Side-chain replacements in a minibinder directed at GLE1

A phenylalanine in a surface loop marked the binding site on the target, nuclear export factor GLE1 from Neisseria. Two helices of a 65-residue minibinder gathered around its ring and the nearby leucine, histidine and proline side chains.

Target sequence: MKIKVLFSALALSALMMDAQAHVTIRNYANGVDSIAGKSDHFRLNVPTNRGKAVTKVKMVVAEGVKLLFVHPMHGWTYTTEKNAEGNIVSITYTGRMEAGEFTAFPFIALNPKGDVSVKYKAYVTYEDGVVVPFDGSEEAKGYQPTIHLR

Starting binder sequence: MTEEEKRAYMERYLEAFAEFLRDNPELDLEEKRQVKEMAIEEFAKDVPDYRDEFRARARELLAAQ

This is the structural model for those sequences.
């Protein structure tokens, strides 16, 4: 009993720490792969860190990707930035996610052709105004939401 | 959610789907139908009572293409 409880708690903590450690993008099968030249369904998975609420989440669309649909989320509003061609280059969600909570933001995107990786960026704003990047920079410790096309 | 809030959310979601259809006329019908089905399922997670109305409204939007 004690040993099983300890392993279960450690395994759950490790999974929650990984999910809470950084922002990811995963397909609906919870993988990090997709098919080049095809559209697919994804979630932007956002954990909370720092013991503070998250009030804003920005996603920058990966180069070569066309964002097709952003699912509205109850409790969140969003704004978009578009380029000169009218394509969405970023989404900013505004709302509130309490410390210890986790939110997944669903979207649909068209992948570029080619056996490449597509690299999104994310920026999480906490209630104290601190912004935590996931843009592949040194500040982000190299973390960056990435989908591998095949 | 109040009934007024549920309806406002449904209308917001339907407008997002309508905008998707306007912005992507080149997608084939099966791709658009798949987006519709996902929109229905994601909306119904928050407002299950209005699933059937949302589906009917989204079907009408798609048919108007």
């Amino acid at each position: 009993m004690k040993i099983k409880v300890l392993f279960s708690a450690l395994a759950l903590s490790a999974l929650m720490m990984d999910a809470q450690a950084h922002v990811t993008i995963r397909n609906y099968a919870n993988g990090v792969d997709s098919i080049a030249g095809k559209s697919d369904h994804f979630r932007l998975n956002v954990p909370t860190n720092r013991g503070k609420a998250v009030t804003k989440v920005k996603m920058v669309v990966a180069e070569g990707v066309k964002l097709l649909f952003v699912h509205p989320m109850h409790g969140w509003t969003y704004t978009t930035e578009k380029n000169a061609e009218g394509n969405i280059v970023s989404i900013t969600y505004t709302g509130r996610m309490e410390a210890g909570e986790f939110t997944a933001f669903p979207f649909i995107a068209l992948n570029p052709k080619g056996d490449v990786s597509v690299k999104y960026k994310a920026y999480v704003t906490y209630e104290d105004g601190v912004v935590v990047p996931f843009d592949g920079s040194e500040e982000a410790k190299g973390y960056q939401p990435t989908i591998h096309l095949r | 959610m109040t009934e007024e809030e549920k309806r406002a959310y449904m209308e917001r979601y339907l407008e997002a789907f309508a905008e998707f259809l306007r912005d992507n006329p080149e997608l084939d019908l099966e791709e658009k139908r798949q987006v519709k089905e996902m929109a229905i399922e994601e909306f119904a997670k928050d407002v299950p009572d209005y699933r059937d109305e949302f589906r009917a409204r989204a079907r009408e939007l798609l048919a108007a293409q």

All structures and binding effects described here were predicted by computation, and none was measured experimentally. In the starting model, that phenylalanine, Phe69, met binder Tyr13, Ala16, Phe17 and Phe20 from helix 1, and Val35 and Ala39 from helix 2. Each candidate was made from the working design, the best one up to that point, and compared with it.

1. L27F ranked worse than the starting design. Binder Leu27, in the loop between the helices, had only grazed target Leu68, whereas phenylalanine rested against it. Fuller contact thus brought no benefit, perhaps because the ring fitted the loop poorly.

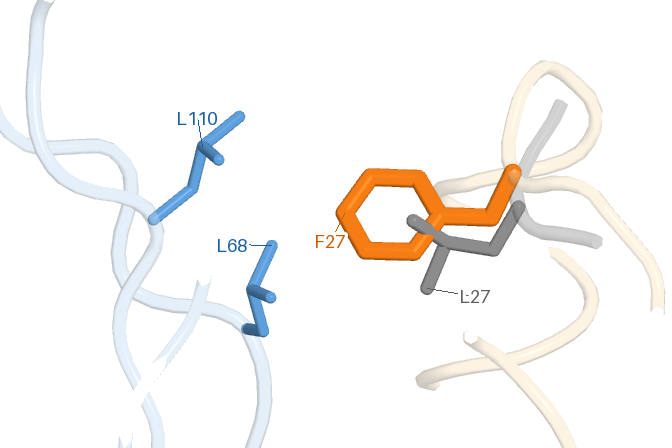
L27F beside target Leu68 and Leu110, with the old side chain in gray, the new one in orange and target residues in blue. Each close-up shows one of several predicted models, with close polar atoms joined by dashes; only those that persist from model to model count as bonds in the text.

2. M1H left the ranking about the same and was not kept. Methionine and histidine at the binder's amino terminus both lay against target His74, suggesting that this contact did not discriminate between them.

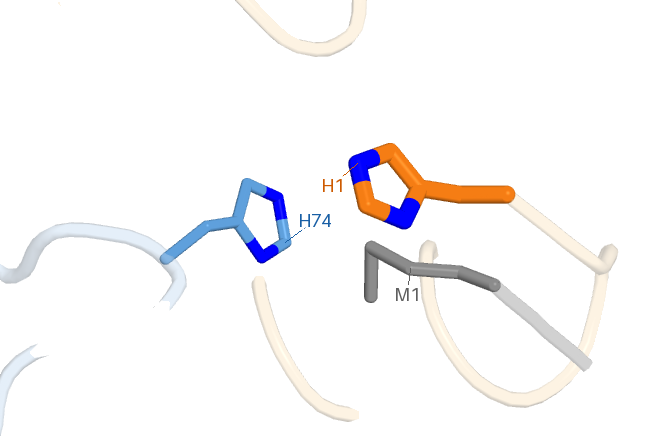
M1H with target His74.

3. E41F was predicted to bind better and became the working design. Glu41, in binder helix 2, had no stable target partner, while phenylalanine reached target Tyr28. A close approach between the positive charges of binder Lys45 and target Arg43 also disappeared. Either the aromatic contact or the reduced repulsion could have helped.

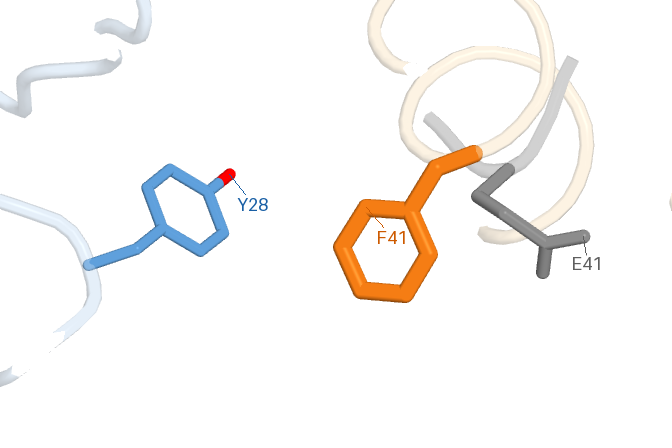
E41F with target Tyr28.

4. With A39E, the candidate ranked far worse. Ala39 of binder helix 2 sat against target Phe69, and glutamate touched both Phe69 and His71. Among other losses, binder Tyr13 left Phe69, and the salt bridge from binder Asp23 to target Lys82 broke. A larger, charged side chain probably crowded this hydrophobic centre and was costly to strip of water.

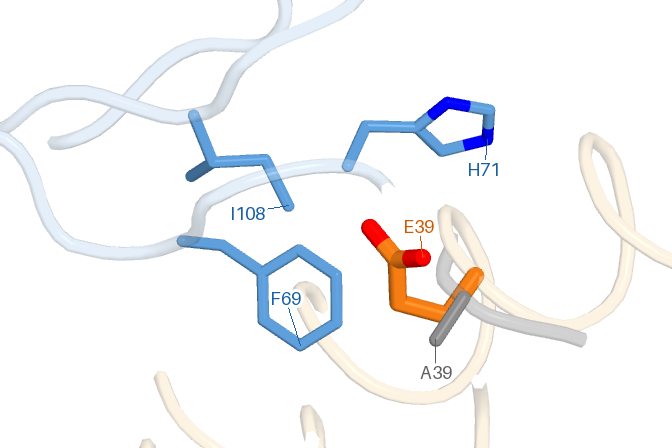
A39E among target Phe69, His71 and Ile108.

5. E42A ranked about level with the working design and was set aside. Glu42, in binder helix 2, had hydrogen-bonded to target Tyr28 and contacted His41, His71 and Pro106, while alanine scarcely reached this patch. The glutamate's contacts apparently brought little net benefit.

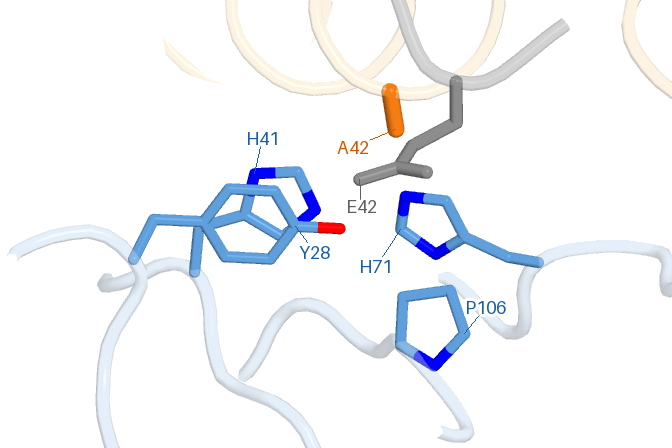
E42A with target Tyr28, His41, His71 and Pro106.

6. Predicted binding was essentially unchanged by E26L, which was not retained. The binder loop lost its salt bridge from Glu26 to target Lys66, and leucine found no lasting partner. The bridge may have been worth little, or a new hydrogen bond from binder Glu31 to target Ser39 may have compensated.

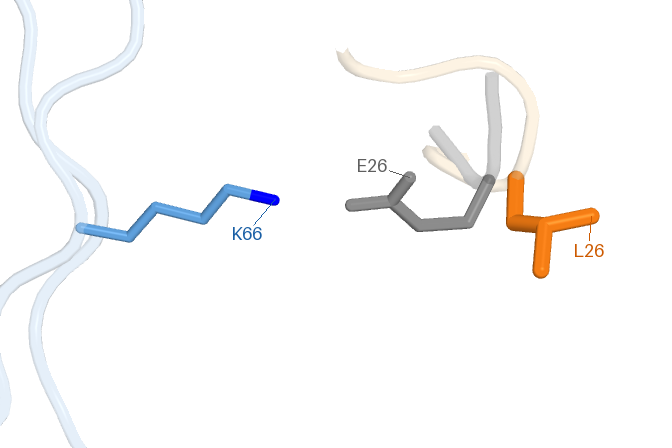
E26L near target Lys66.

7. E42D ranked better and joined E41F in the working design. Where binder Glu42 had hydrogen-bonded to target Tyr28, aspartate bonded to His41 and His71 as well. Since alanine had matched glutamate, the likely advantage was placement, with the shorter side chain holding its carboxylate where the histidines could use it.

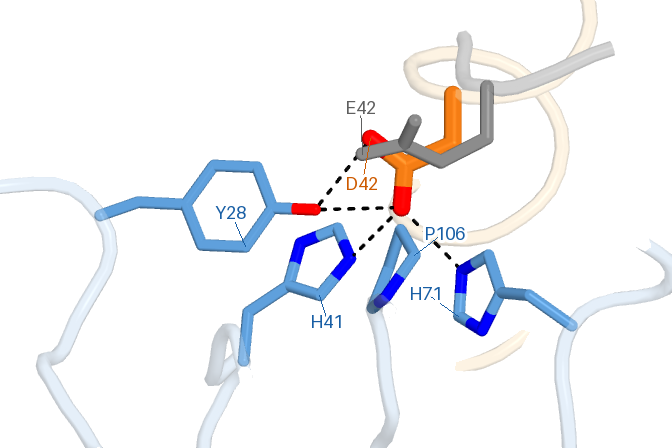
E42D with target Tyr28, His41, His71 and Pro106.

8. The L27D candidate was predicted to bind far worse. Binder Leu27 by then rested on target Leu68, and aspartate exchanged that contact for a salt bridge with target Lys66. Binder Tyr9 and Asp42 also lost touch with target Met73 and Pro106, respectively. The ion pair seemed a poor substitute for leucine's nonpolar fit.

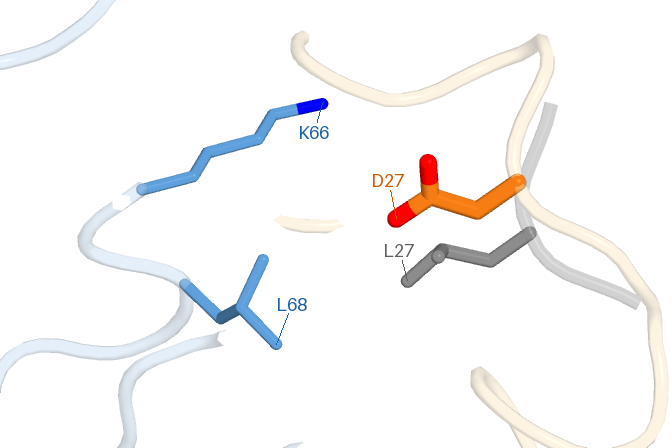
L27D beside target Lys66 and Leu68.

9. Y13W ranked worse. In binder helix 1, tryptophan touched target Phe69, His71 and Pro72, just as tyrosine had, and binder Phe20 regained contact with Phe69. These contacts did not explain the decline.

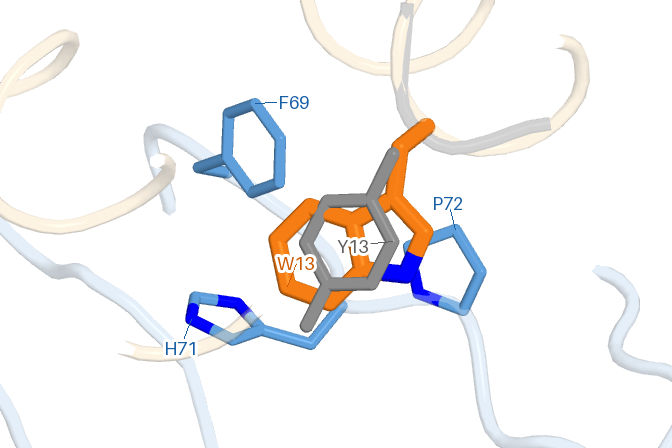
Y13W with target Phe69, His71 and Pro72.

10. M38Q gave a candidate predicted to bind worse. Met38 of binder helix 2 had lain across target strand residues Asp40, His41 and Ile108. Glutamine added a hydrogen bond to His41 but lost Asp40, suggesting that nonpolar coverage mattered more here than an extra polar bond.

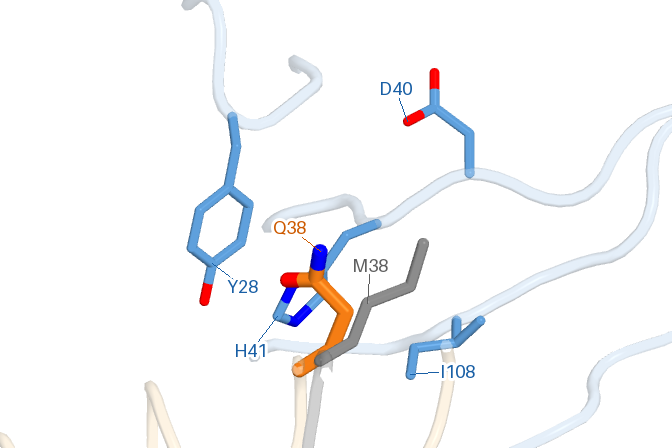
M38Q among target Tyr28, Asp40, His41 and Ile108.

11. F20L ranked far worse. Phe20, late in binder helix 1, leaned on target Leu68, and leucine touched both Leu68 and Phe69. Elsewhere, binder Tyr9, Arg12 and Asp42 lost packing against target Met73, Pro72 and Tyr28, respectively. The ring may have helped to seat the binder as a whole.

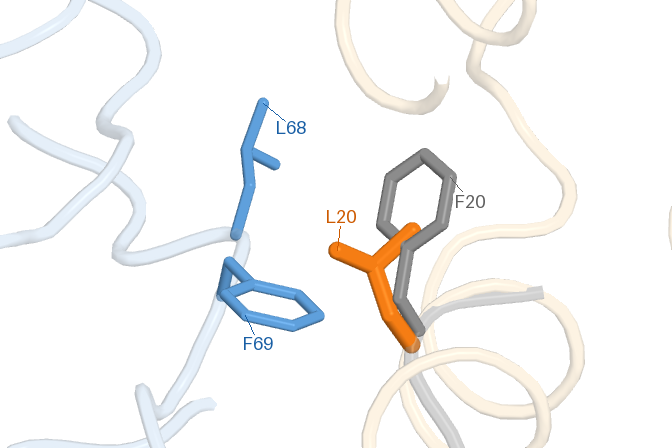
F20L with target Leu68 and Phe69.

12. For L27K, predicted binding was far worse. Lysine preserved the binder loop's contact with target Leu68, although binder Met38 parted from target Asp40. Taken with the aspartate result, this suggested that position 27 tolerated neither sign of charge.

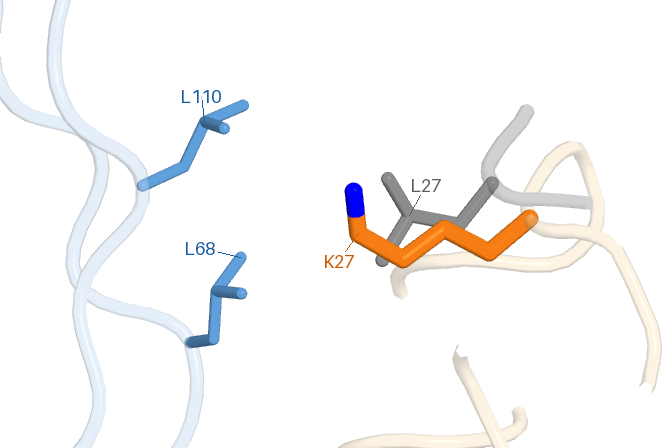
L27K beside target Leu68 and Leu110.

13. The F20Y candidate ranked far worse. Tyrosine kept the contact with target Leu68 and added Phe69, but binder Arg12, Met38 and Asp42 drew away from target Pro72, Asp40 and Pro106, respectively. The added hydroxyl may have been hard to accommodate in these nonpolar surroundings.

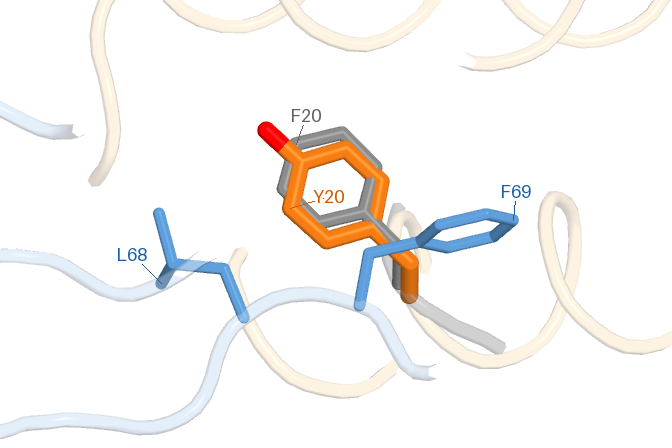
F20Y with target Leu68 and Phe69.

14. M38W was predicted to bind better and was carried forward with E41F+E42D. Tryptophan kept methionine's contacts with target Asp40, His41 and Ile108 and extended to Ser39, while binder Tyr9 gained a hydrogen bond to the backbone of target His74. Broader coverage of the strands plausibly outweighed the losses, which included the links from binder Asp23 to target Lys82 and from binder Asp42 to target Tyr28.

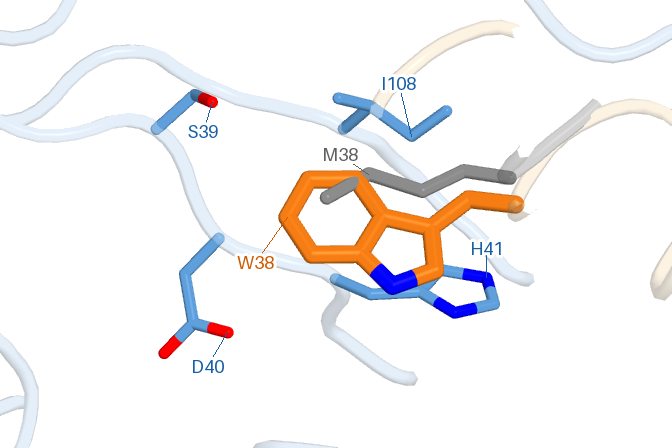
M38W with target Ser39, Asp40, His41 and Ile108.

15. D46V made no appreciable difference to the ranking and was not adopted. Asp46, in binder helix 2, had no persistent target contact, and valine only brushed target His74. Other contacts around target His71 to His74 rearranged, with no evident net gain.

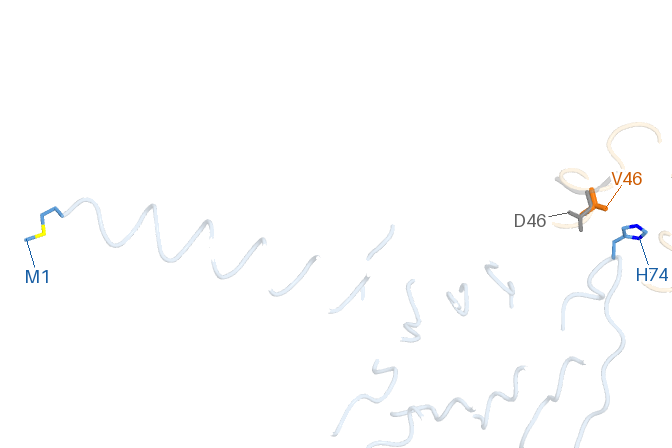
D46V near target Met1 and His74.

16. F41A ranked about the same, so the working design kept Phe41. Alanine gave up the ring's contacts with target Tyr28 and His41 at no clear cost. The earlier gain from E41F may therefore have come from removing glutamate, or binder Trp38 and Asp42 may since have made the ring dispensable.

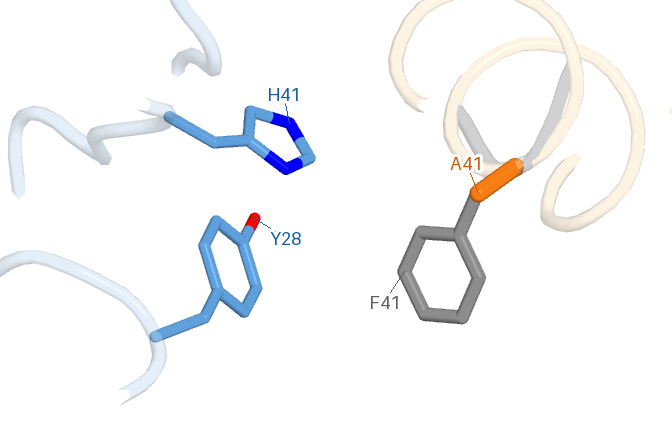
F41A with target Tyr28 and His41.

17. F20L, repeated with binder Trp38 present, again ranked far worse. Leucine added target Phe69 to the existing Leu68 contact, and binder Arg12 lost target Pro72. That loss accompanied every replacement of Phe20, though the contacts alone did not account for so large a penalty.

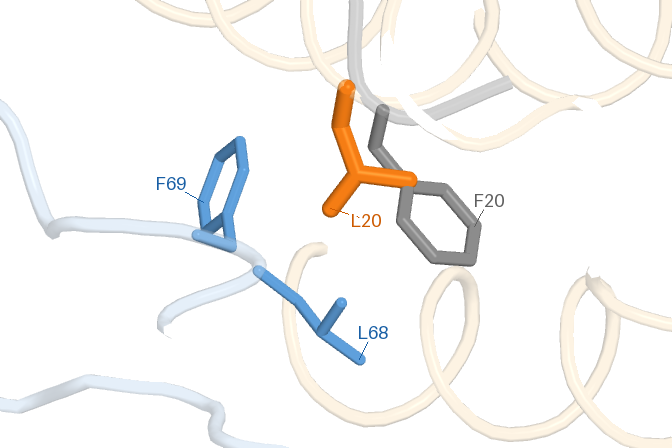
F20L beside target Leu68 and Phe69.

The best design overall was candidate 14, which carried M38W+E41F+E42D. It ranked far better than the starting design, and its interface was predicted with confidence.

Final binder sequence: MTEEEKRAYMERYLEAFAEFLRDNPELDLEEKRQVKEWAIFDFAKDVPDYRDEFRARARELLAAQ

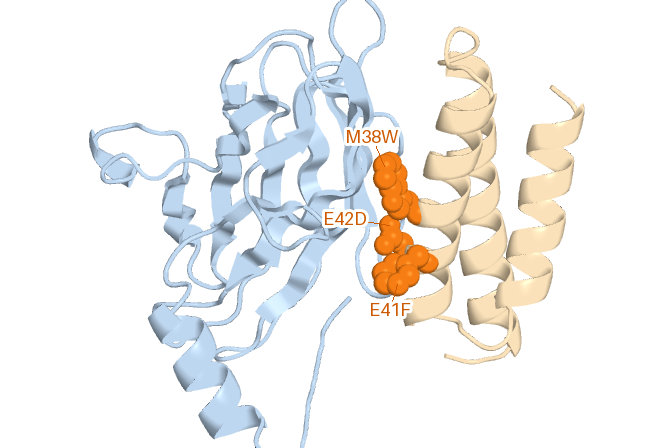
The final complex, with the target in pale blue, the binder in pale orange and the side chains of M38W+E41F+E42D as orange spheres.

Overall, the predictions favored a closely fitted, largely nonpolar surface over the target loop from Leu68 to His74. On the binder, this meant phenylalanine at 20 rather than leucine or tyrosine, leucine at 27, tyrosine rather than tryptophan at 13, and alanine rather than glutamate at 39. Binder Tyr9, Ala16 and Phe17 also lined this loop, and Val35 met target Ile108, but these were never varied. In helix 2, the predictions favored a broad aromatic side chain at 38 over the target strands and a short carboxylate at 42 reaching target His41 and His71.

Binder positions 1, 26 and 46 tolerated the replacements tried, and position 41 finally accepted alanine about as well as phenylalanine. The changes to avoid, as modelled, were charge or an aromatic ring at 27, a larger acidic residue at 39, a polar amide at 38, and even conservative replacements of Phe20.